The target is a GRAM domain-containing protein from Curtobacterium.

Target sequence: MGLGDAETVLARKNANFVIDEAAADAGLVRSIAAPGRFGMRRHEAAGGRLTLTPAVLWFRAHPFNVVRPTFGIPLDSIAELHDTSRNVSRQMQVVLQDGQRLTFVIWGVRAFIERIDQARAAL

Starting minibinder sequence: MKKKNLTIDEAMELVEKNGDEIEELIFKHKDVTAIIEYIGSDEGELIFEVILKNGDDASVTYYDLDDLKEMAEDLK

A model of the two together, with the target as the first chain:
């Protein structure tokens, strides 16, 4: 059965998926941007697991989150991967072919990007 | 449990042995302060909320034990 190749786990990483306007525009979450108290915007994040397969980068939020997005990013839909880390805030930005940008907070950003790029190159 | 003034190694030992009982573990190493709280399990793995602080910068991320070990080694 060829399904094993697509389901092979190449890498797995816990990450916080940043729930912002870009995530809502991509249809990955309902817009839940509650107005911040006193007019400030508030970005929420969903802690979860990224699972890299030969064809898809899957995200599944952990069950104890209030908002629990689950989605897959086809590797051939990825245009760019950026390390957007600053100090102790380690972040990976995934830029999709349609220009949408998804942000994940993870430890070990560059190593994980290398794993994703290796998988993309083997497509 | 709540404990502070831990070394990295002391904190990691407690996470490995008593992970699901952790309310707050605080360790410092160099300029980084880490605050660890157990928040739940997912498919049998304990998940922790980890706050890292360095000066005016801070981050909050969810880690399992393997993530914490990787972070701890990288901080050393």
């Amino acid at each position: 059965m060829g399904l094993g190749d697509a389901e092979t786990v190449l890498a797995r990483k816990n990450a916080n998926f940043v729930i912002d306007e870009a995530a809502a525009d991509a249809g990955l979450v309902r817009s839940i941007a509650a107005p911040g108290r006193f007019g400030m915007r508030r970005h929420e994040a969903a802690g979860g697991r990224l699972t890299l397969t030969p064809a898809v980068l899957w995200f599944r939020a952990h069950p104890f989150n209030v908002v629990r997005p689950t989605f897959g990013i086809p590797l051939d839909s990825i245009a760019e991967l950026h390390d957007t880390s600053r100090n102790v805030s380690r972040q990976m930005q995934v830029v999709l072919q349609d220009g949408q940008r998804l942000t994940f907070v993870i430890w070990g950003v560059r190593a994980f990007i290398e794993r994703i790029d290796q998988a993309r190159a083997a497509l | 449990m709540k404990k502070k003034n831990l070394t990295i190694d002391e904190a990691m030992e407690l996470v490995e042995k008593n992970g699901d009982e952790i309310e707050e573990l605080i360790f410092k190493h160099k300029d980084v302060t880490a605050i660890i709280e157990y928040i739940g399990s997912d498919e049998g793995e304990l998940i922790f909320e980890v706050i890292l602080k360095n000066g005016d910068d801070a981050s909050v991320t969810y880690y399992d034990l393997d993530d914490l070990k990787e972070m701890a080694e990288d901080l050393k």

All structures and changes in binding described here are computed predictions, not laboratory measurements.

## Mutant 1: Thr61Tyr

Binder Thr61, in strand 5, rests against target Val105. Versus the starting design, Thr61Tyr is predicted to be a far stronger binder, and it becomes the parent. Tyrosine keeps that contact and reaches target Asn16 and Ala45, though binder Asp57 loses a salt bridge to target Arg86. The ring probably covers surface that threonine is too short to reach.

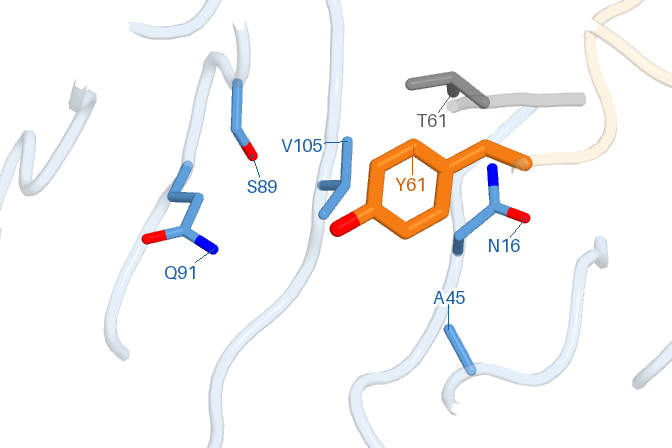
Thr61Tyr, with the old side chain gray, the new one orange, and target residues including Asn16, Ala45 and Val105 blue. Here and below, any dashes link polar atoms that lie close in one sampled model; only those that persist from model to model count as bonds in the text.

## Mutant 2: Val60Glu

Binder Val60, also in strand 5, only grazes target Arg42. Val60Glu is expected to leave the binder holding the target more tightly, and it is carried forward. The glutamate makes no consistent target contact in this model, so the contacts do not explain the gain.

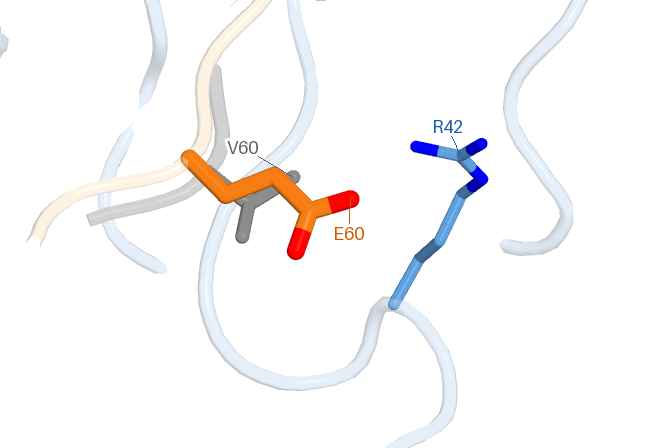
Val60Glu beside target Arg42.

## Mutant 3: Tyr63Met

Binder Tyr63, in strand 5, lies against target Trp107 and hydrogen-bonds to it. When Tyr63Met is introduced, predicted binding improves, making this the new parent. Methionine keeps the packing without the hydrogen bond, and binder Glu60 gains a backbone hydrogen bond to target Asn16 as nearby contacts rearrange. A flexible nonpolar side chain may fit the tryptophan more easily than a rigid ring.

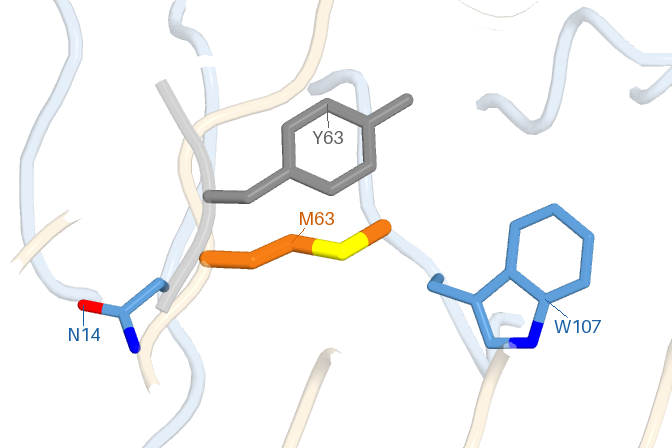
Tyr63Met with target Asn14 and Trp107.

## Mutant 4: Ser41Ile

Binder Ser41, in strand 3, brushes target Pro63 and Phe64. Ser41Ile is computed to be affinity-neutral, so the parent stays. Isoleucine makes the same marginal contacts, suggesting that this position is too peripheral for extra nonpolar surface to count.

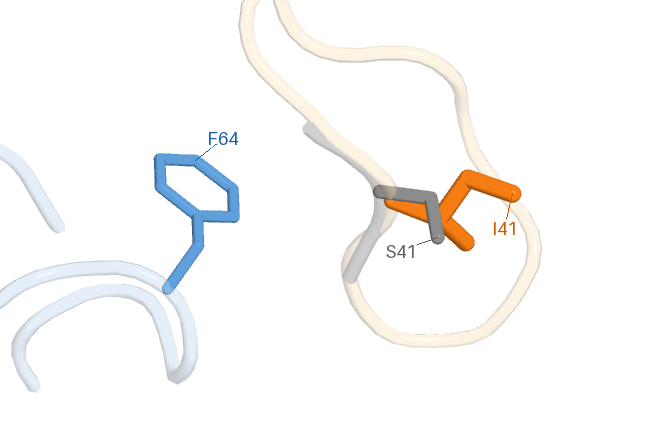
Ser41Ile near target Phe64.

## Mutant 5: Ile39Ala/Ser41Ile/Tyr62Thr/Asp67Glu

In binder strand 3, Ile39 touches target Phe64, while Ser41 skims target Pro63 and Phe64. Binder Tyr62, in strand 5, covers target Asn16, Gly47, His62 and Phe64. Binder Asp67, in helix 2, forms a salt bridge with target Lys13 and a hydrogen bond with target Asn14. Versus the parent, this mutant is predicted to be the stronger binder, and all four substitutions are kept.

Binder Ala39 and Ile41 retain their predecessors' contacts. Binder Thr62 nestles against target Asn14, Ala15, Gly47 and His62, hydrogen-bonding to the histidine. Binder Glu67 keeps both aspartate interactions, adds packing against target Asn14 and bonds to its backbone. Elsewhere, binder Ile51 meets target Phe38, and binder Glu70 loses its salt bridge to target Lys13. A closer fit around target Asn14 may help, but no single substitution can be credited.

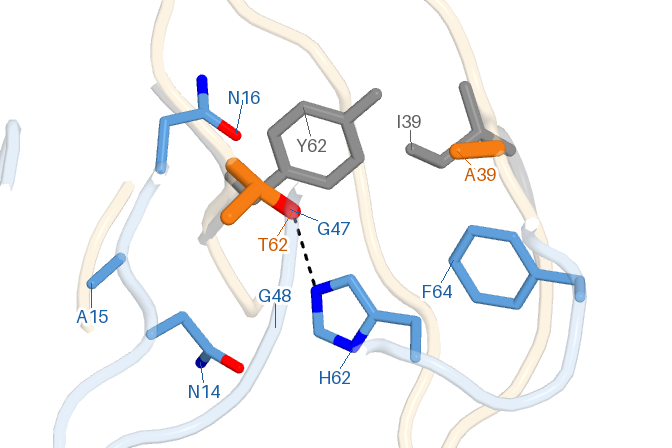
Tyr62Thr and Ile39Ala with target Asn14, Gly47, His62 and Phe64.

## Mutant 6: Leu52Val

Binder Leu52, in strand 4, contacts target Val88 and Trp107. Leu52Val is expected to leave binding just as tight and is not kept. The shorter valine reaches only target Val88, but binder Leu75 now meets the tryptophan, which may compensate.

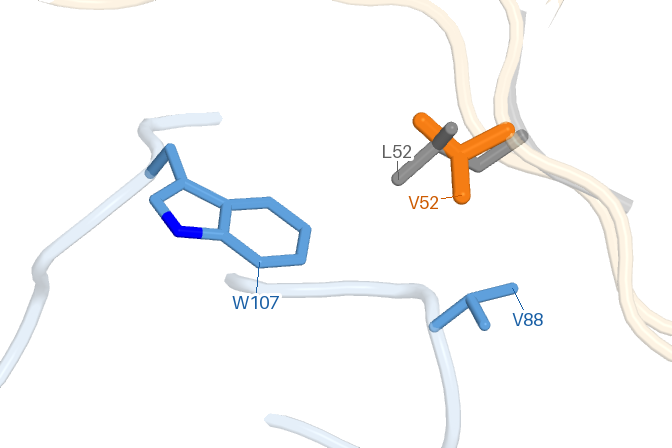
Leu52Val with target Val88 and Trp107.

## Mutant 7: Gly55Asp/Asp56Gly/Glu60Val/Glu67Asp

Binder loop residues Gly55 and Asp56 have no lasting target contacts. In the current parent, binder Glu60 pairs with target Arg37 and Arg42, and binder Glu67 engages target Lys13 and Asn14. When the four substitutions are introduced, modelled binding holds steady, and the parent is retained.

The loop stays out of contact. Binder Val60 loses both salt bridges but keeps the backbone bond to target Asn16. Binder Asp67 touches target Asn14 less extensively, while binder Glu70 regains target Lys13. Either the lost contacts matter little here or the changes offset one another.

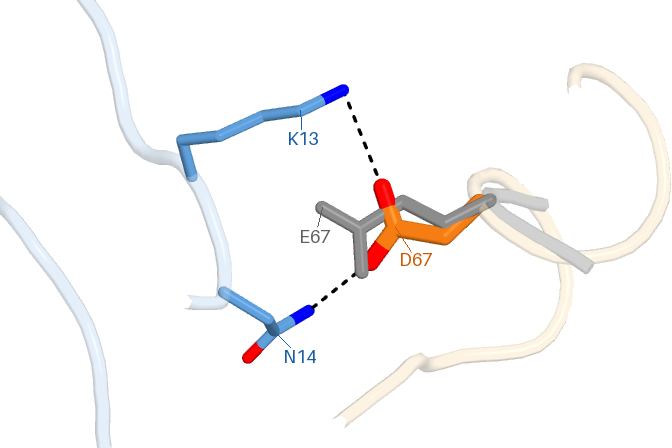
Glu67Asp with target Lys13 and Asn14.

## Mutant 8: Lys53Val/Ala58Phe/Tyr61Met/Asp74Phe

Binder Lys53 (strand 4) grazes target Phe38 and Val88, and binder Ala58 (strand 5) grazes the same valine. Binder Tyr61 now lies against target Arg90, Val105, Ile106 and Trp107, hydrogen-bonding to the target backbone at Val88 and Arg90. Binder Asp74 (helix 2) touches and hydrogen-bonds to target Trp107. The combination is computed to reduce affinity and is set aside.

Binder Val53 remains marginal, and binder Phe58 gains target Met40, Arg41 and Arg42. Binder Met61 and Phe74 touch only target Trp107, without hydrogen bonds, and binder Leu52 and Glu70 lose that tryptophan. Removing the ring at position 61 is a plausible cause, but it is not isolated here.

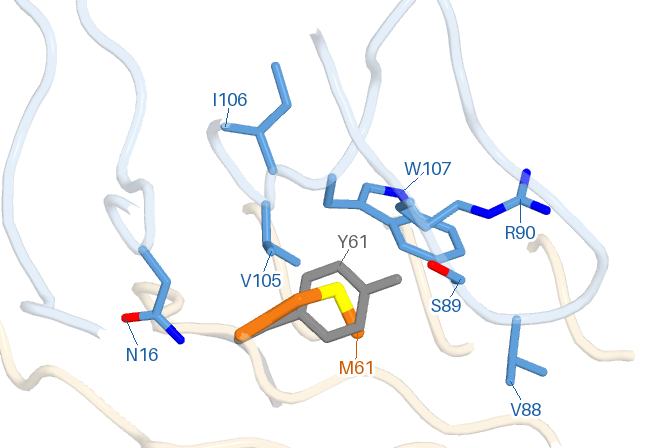
Tyr61Met with target Val88, Arg90, Val105, Ile106 and Trp107.

## Mutant 9: Glu43Gly

Binder Glu43, in a loop, forms salt bridges with target Arg49 and Arg60. Versus the parent, Glu43Gly is predicted to bind equally well and is not adopted. Glycine loses both bridges, which may be worth little because water competes for the charges.

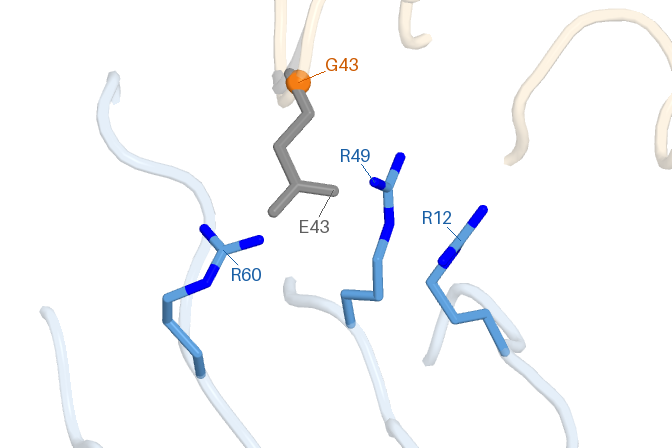
Glu43Gly with target Arg12, Arg49 and Arg60.

## Mutant 10: Glu60Trp

Binder Glu60 bonds through its backbone to target Asn16 and pairs with target Arg37 and Arg42. Glu60Trp is expected to leave the binder holding the target far less tightly, and it is dropped. The binder shifts on the target, the tryptophan finds no stable contact, and binder Asn54 loses target Val88. Since valine can be tolerated here, bulk seems a likelier cause than lost charge alone.

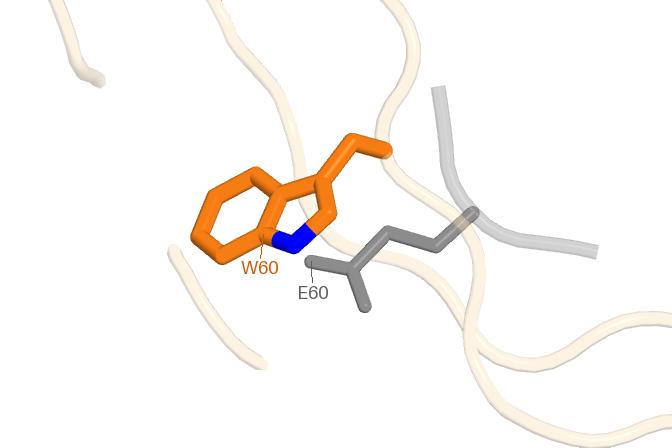
Glu60Trp, with the old binder laid onto the new pose and no target residue near enough to draw.

## Mutant 11: Glu45Tyr

Binder Glu45, in strand 4, forms a salt bridge with target Arg49. When Glu45Tyr is introduced, predicted binding is about unchanged, and the parent stays. Tyrosine leans on target Arg12 instead, perhaps trading one modest interaction for another.

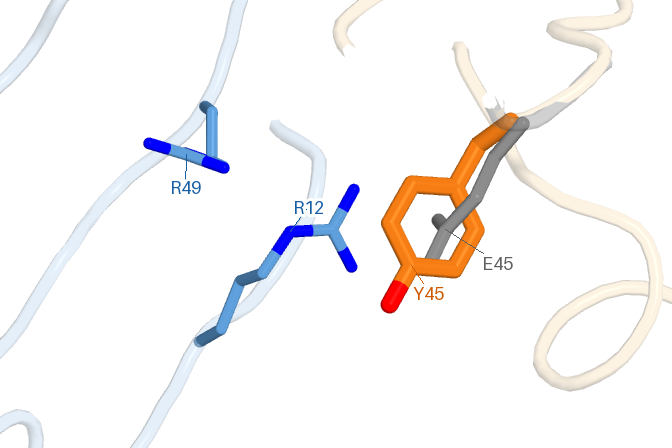
Glu45Tyr with target Arg12 and Arg49.

## Mutant 12: Glu70Trp

Binder Glu70, in helix 2, rests against target Trp107. Glu70Trp is modelled as affinity-neutral and is not kept. The new ring touches target Trp107 and Gly108, and binder Asn54 gains a hydrogen bond to target Asn87, while binder Ile51 loses target Phe38. These small exchanges may cancel out.

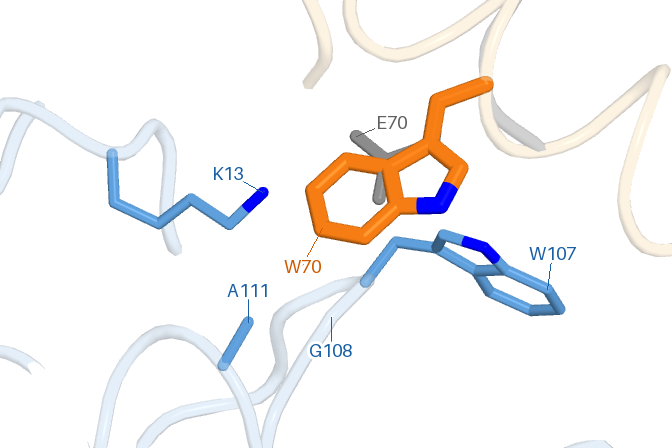
Glu70Trp with target Lys13, Trp107, Gly108 and Ala111.

## Mutant 13: Tyr61Phe

Binder Tyr61 covers target Arg90, Val105, Ile106 and Trp107 and hydrogen-bonds to the target backbone. Versus the parent, Tyr61Phe is predicted to be an equally good binder, so tyrosine stays. Phenylalanine preserves the packing but loses the hydrogen bonds, suggesting that the ring matters more than its hydroxyl.

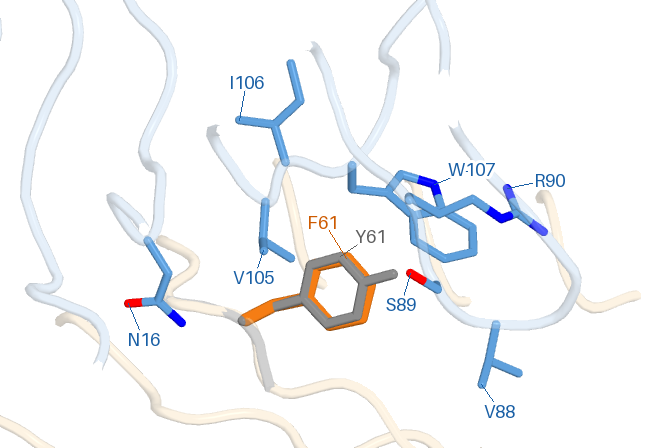
Tyr61Phe with target Val88, Arg90, Val105, Ile106 and Trp107.

## Mutant 14: Glu70Phe

Binder Glu70 has target Trp107 as its packing partner. Glu70Phe is expected to leave binding about as tight and is not carried forward. Phenylalanine keeps the contact, and binder Leu75 joins it. The tryptophan may already be covered well enough that another ring adds little.

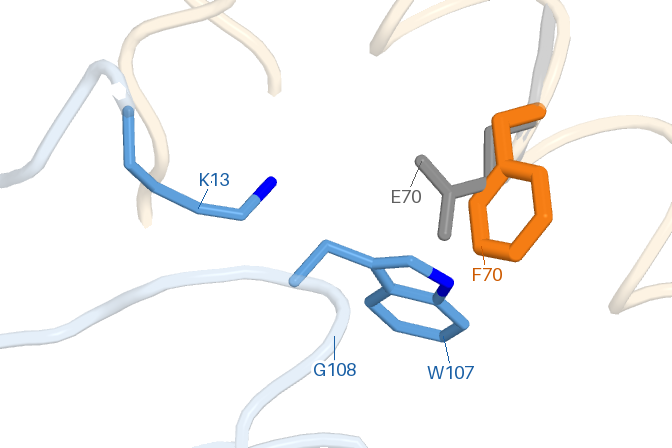
Glu70Phe with target Lys13, Trp107 and Gly108.

## Mutant 15: Ile41Leu/Glu43Gly/Asp56Arg/Glu60Gln

Binder Ile41 skims target Pro63 and Phe64, and binder Asp56 has no regular partner. Binder Glu43 pairs with target Arg49 and Arg60, and binder Glu60 with target Arg37 and Arg42. When all four substitutions are introduced, computed binding holds steady, and the parent remains.

Binder Leu41 stays peripheral, Gly43 and Arg56 make no lasting contact, and Gln60 keeps only the backbone bond to target Asn16. That bond may matter more than the lost salt bridges.

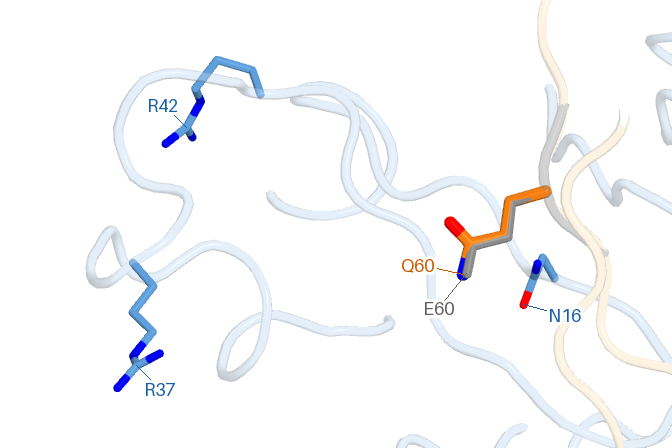
Glu60Gln with target Asn16, Arg37 and Arg42.

## Mutant 16: Asp57Glu

Binder Asp57, in strand 5, touches and hydrogen-bonds to target Asn87. Asp57Glu is predicted to be affinity-neutral and is not adopted. The longer side chain keeps both interactions and adds a salt bridge to target Arg86, whose benefit may be offset by the cost of ordering two flexible side chains.

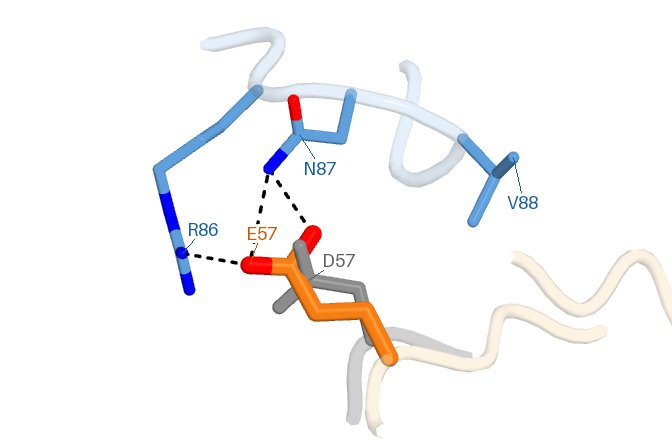
Asp57Glu with target Arg86, Asn87 and Val88.

## Mutant 17: Thr62Leu

Binder Thr62 contacts target Asn14, Ala15, Gly47 and His62, with a hydrogen bond to the last. Versus the parent, Thr62Leu is modelled as an equally good binder, so threonine stays. Leucine lies against target Asn16, Gly47 and His62, and binder Ala58 gains a backbone hydrogen bond to target Ser89. These contacts may make up for the lost hydroxyl.

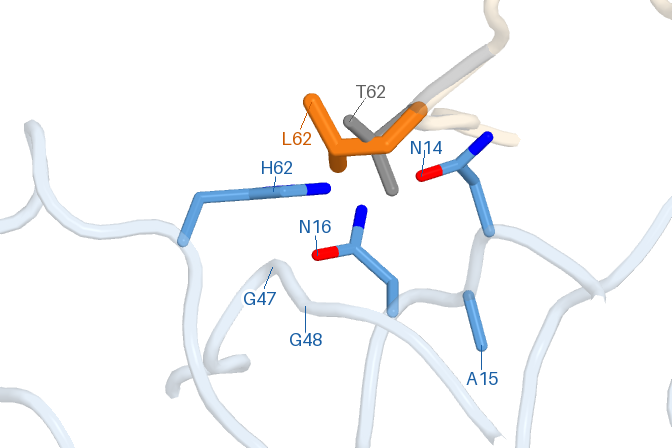
Thr62Leu with target Asn14, Ala15, Asn16, Gly47 and His62.

## Mutant 18: Ala39Pro

Binder Ala39, in strand 3, sits against target Phe64. Ala39Pro is expected to leave binding just as tight and is not kept. Proline often disrupts strands, but here it retains the contact, apparently offering a comparable small nonpolar surface.

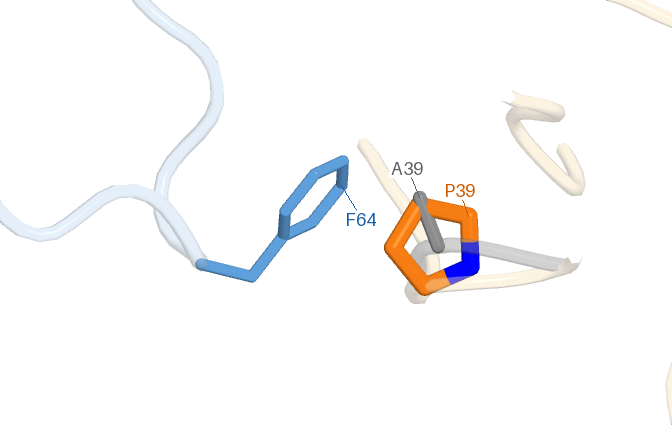
Ala39Pro beside target Phe64.

## Mutant 19: Glu49Ser

Binder Glu49, in strand 4, makes only glancing contact with target Asn16. When Glu49Ser is introduced, predicted binding holds steady, and the parent is unchanged. Serine merely brushes target Arg37, so neither side chain seems to contribute much.

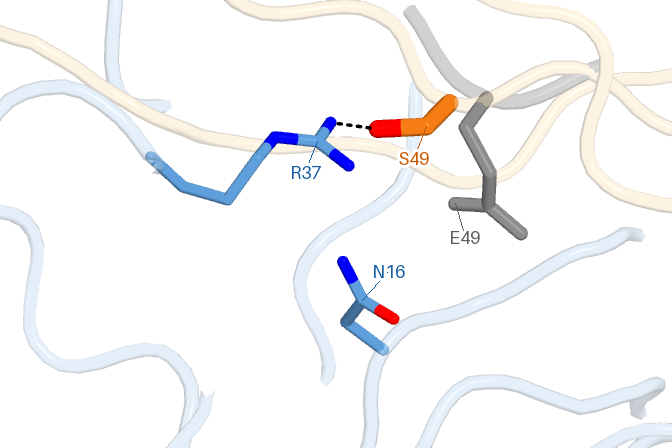
Glu49Ser with target Asn16 and Arg37.

## Final design and target preferences

The best design overall is mutant 5, which is predicted to bind far more strongly than the start, with a confidently modelled interface. It carries Ile39Ala/Ser41Ile/Val60Glu/Thr61Tyr/Tyr62Thr/Tyr63Met/Asp67Glu.

Final sequence: MKKKNLTIDEAMELVEKNGDEIEELIFKHKDVTAIIEYAGIDEGELIFEVILKNGDDASEYTMDLDELKEMAEDLK

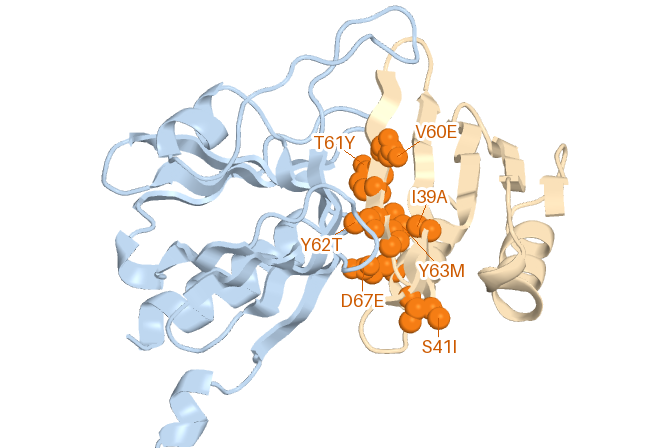
The whole final complex, with the target pale blue, the binder pale orange and the side chains that differ from the start as orange spheres.

The predictions favor an interface built around binder strand 5. Position 61 wants an aromatic ring, either tyrosine or phenylalanine, against target Arg90 and Val105 through Trp107. At binder position 63, methionine is preferred to tyrosine beside target Trp107, which binder Leu52 and helix 2 also cover. Binder position 62 accepts threonine or leucine against target Gly47 and His62. At binder position 60, glutamate is favored over valine as a single substitution, although valine and glutamine are tolerated in combinations that preserve the backbone bond to target Asn16.

Around this core, the best models place a small nonpolar residue at binder position 39 against target Phe64, and an acidic one at binder position 67 by target Lys13 and Asn14, though neither is shown to be essential. Salt bridges from binder positions 43, 45 and 57 and aromatic rings at 70 make little predicted difference. The predictions argue against a residue as bulky as tryptophan at binder position 60 and, less certainly, against giving up the ring at 61 while disturbing the contacts around target Trp107.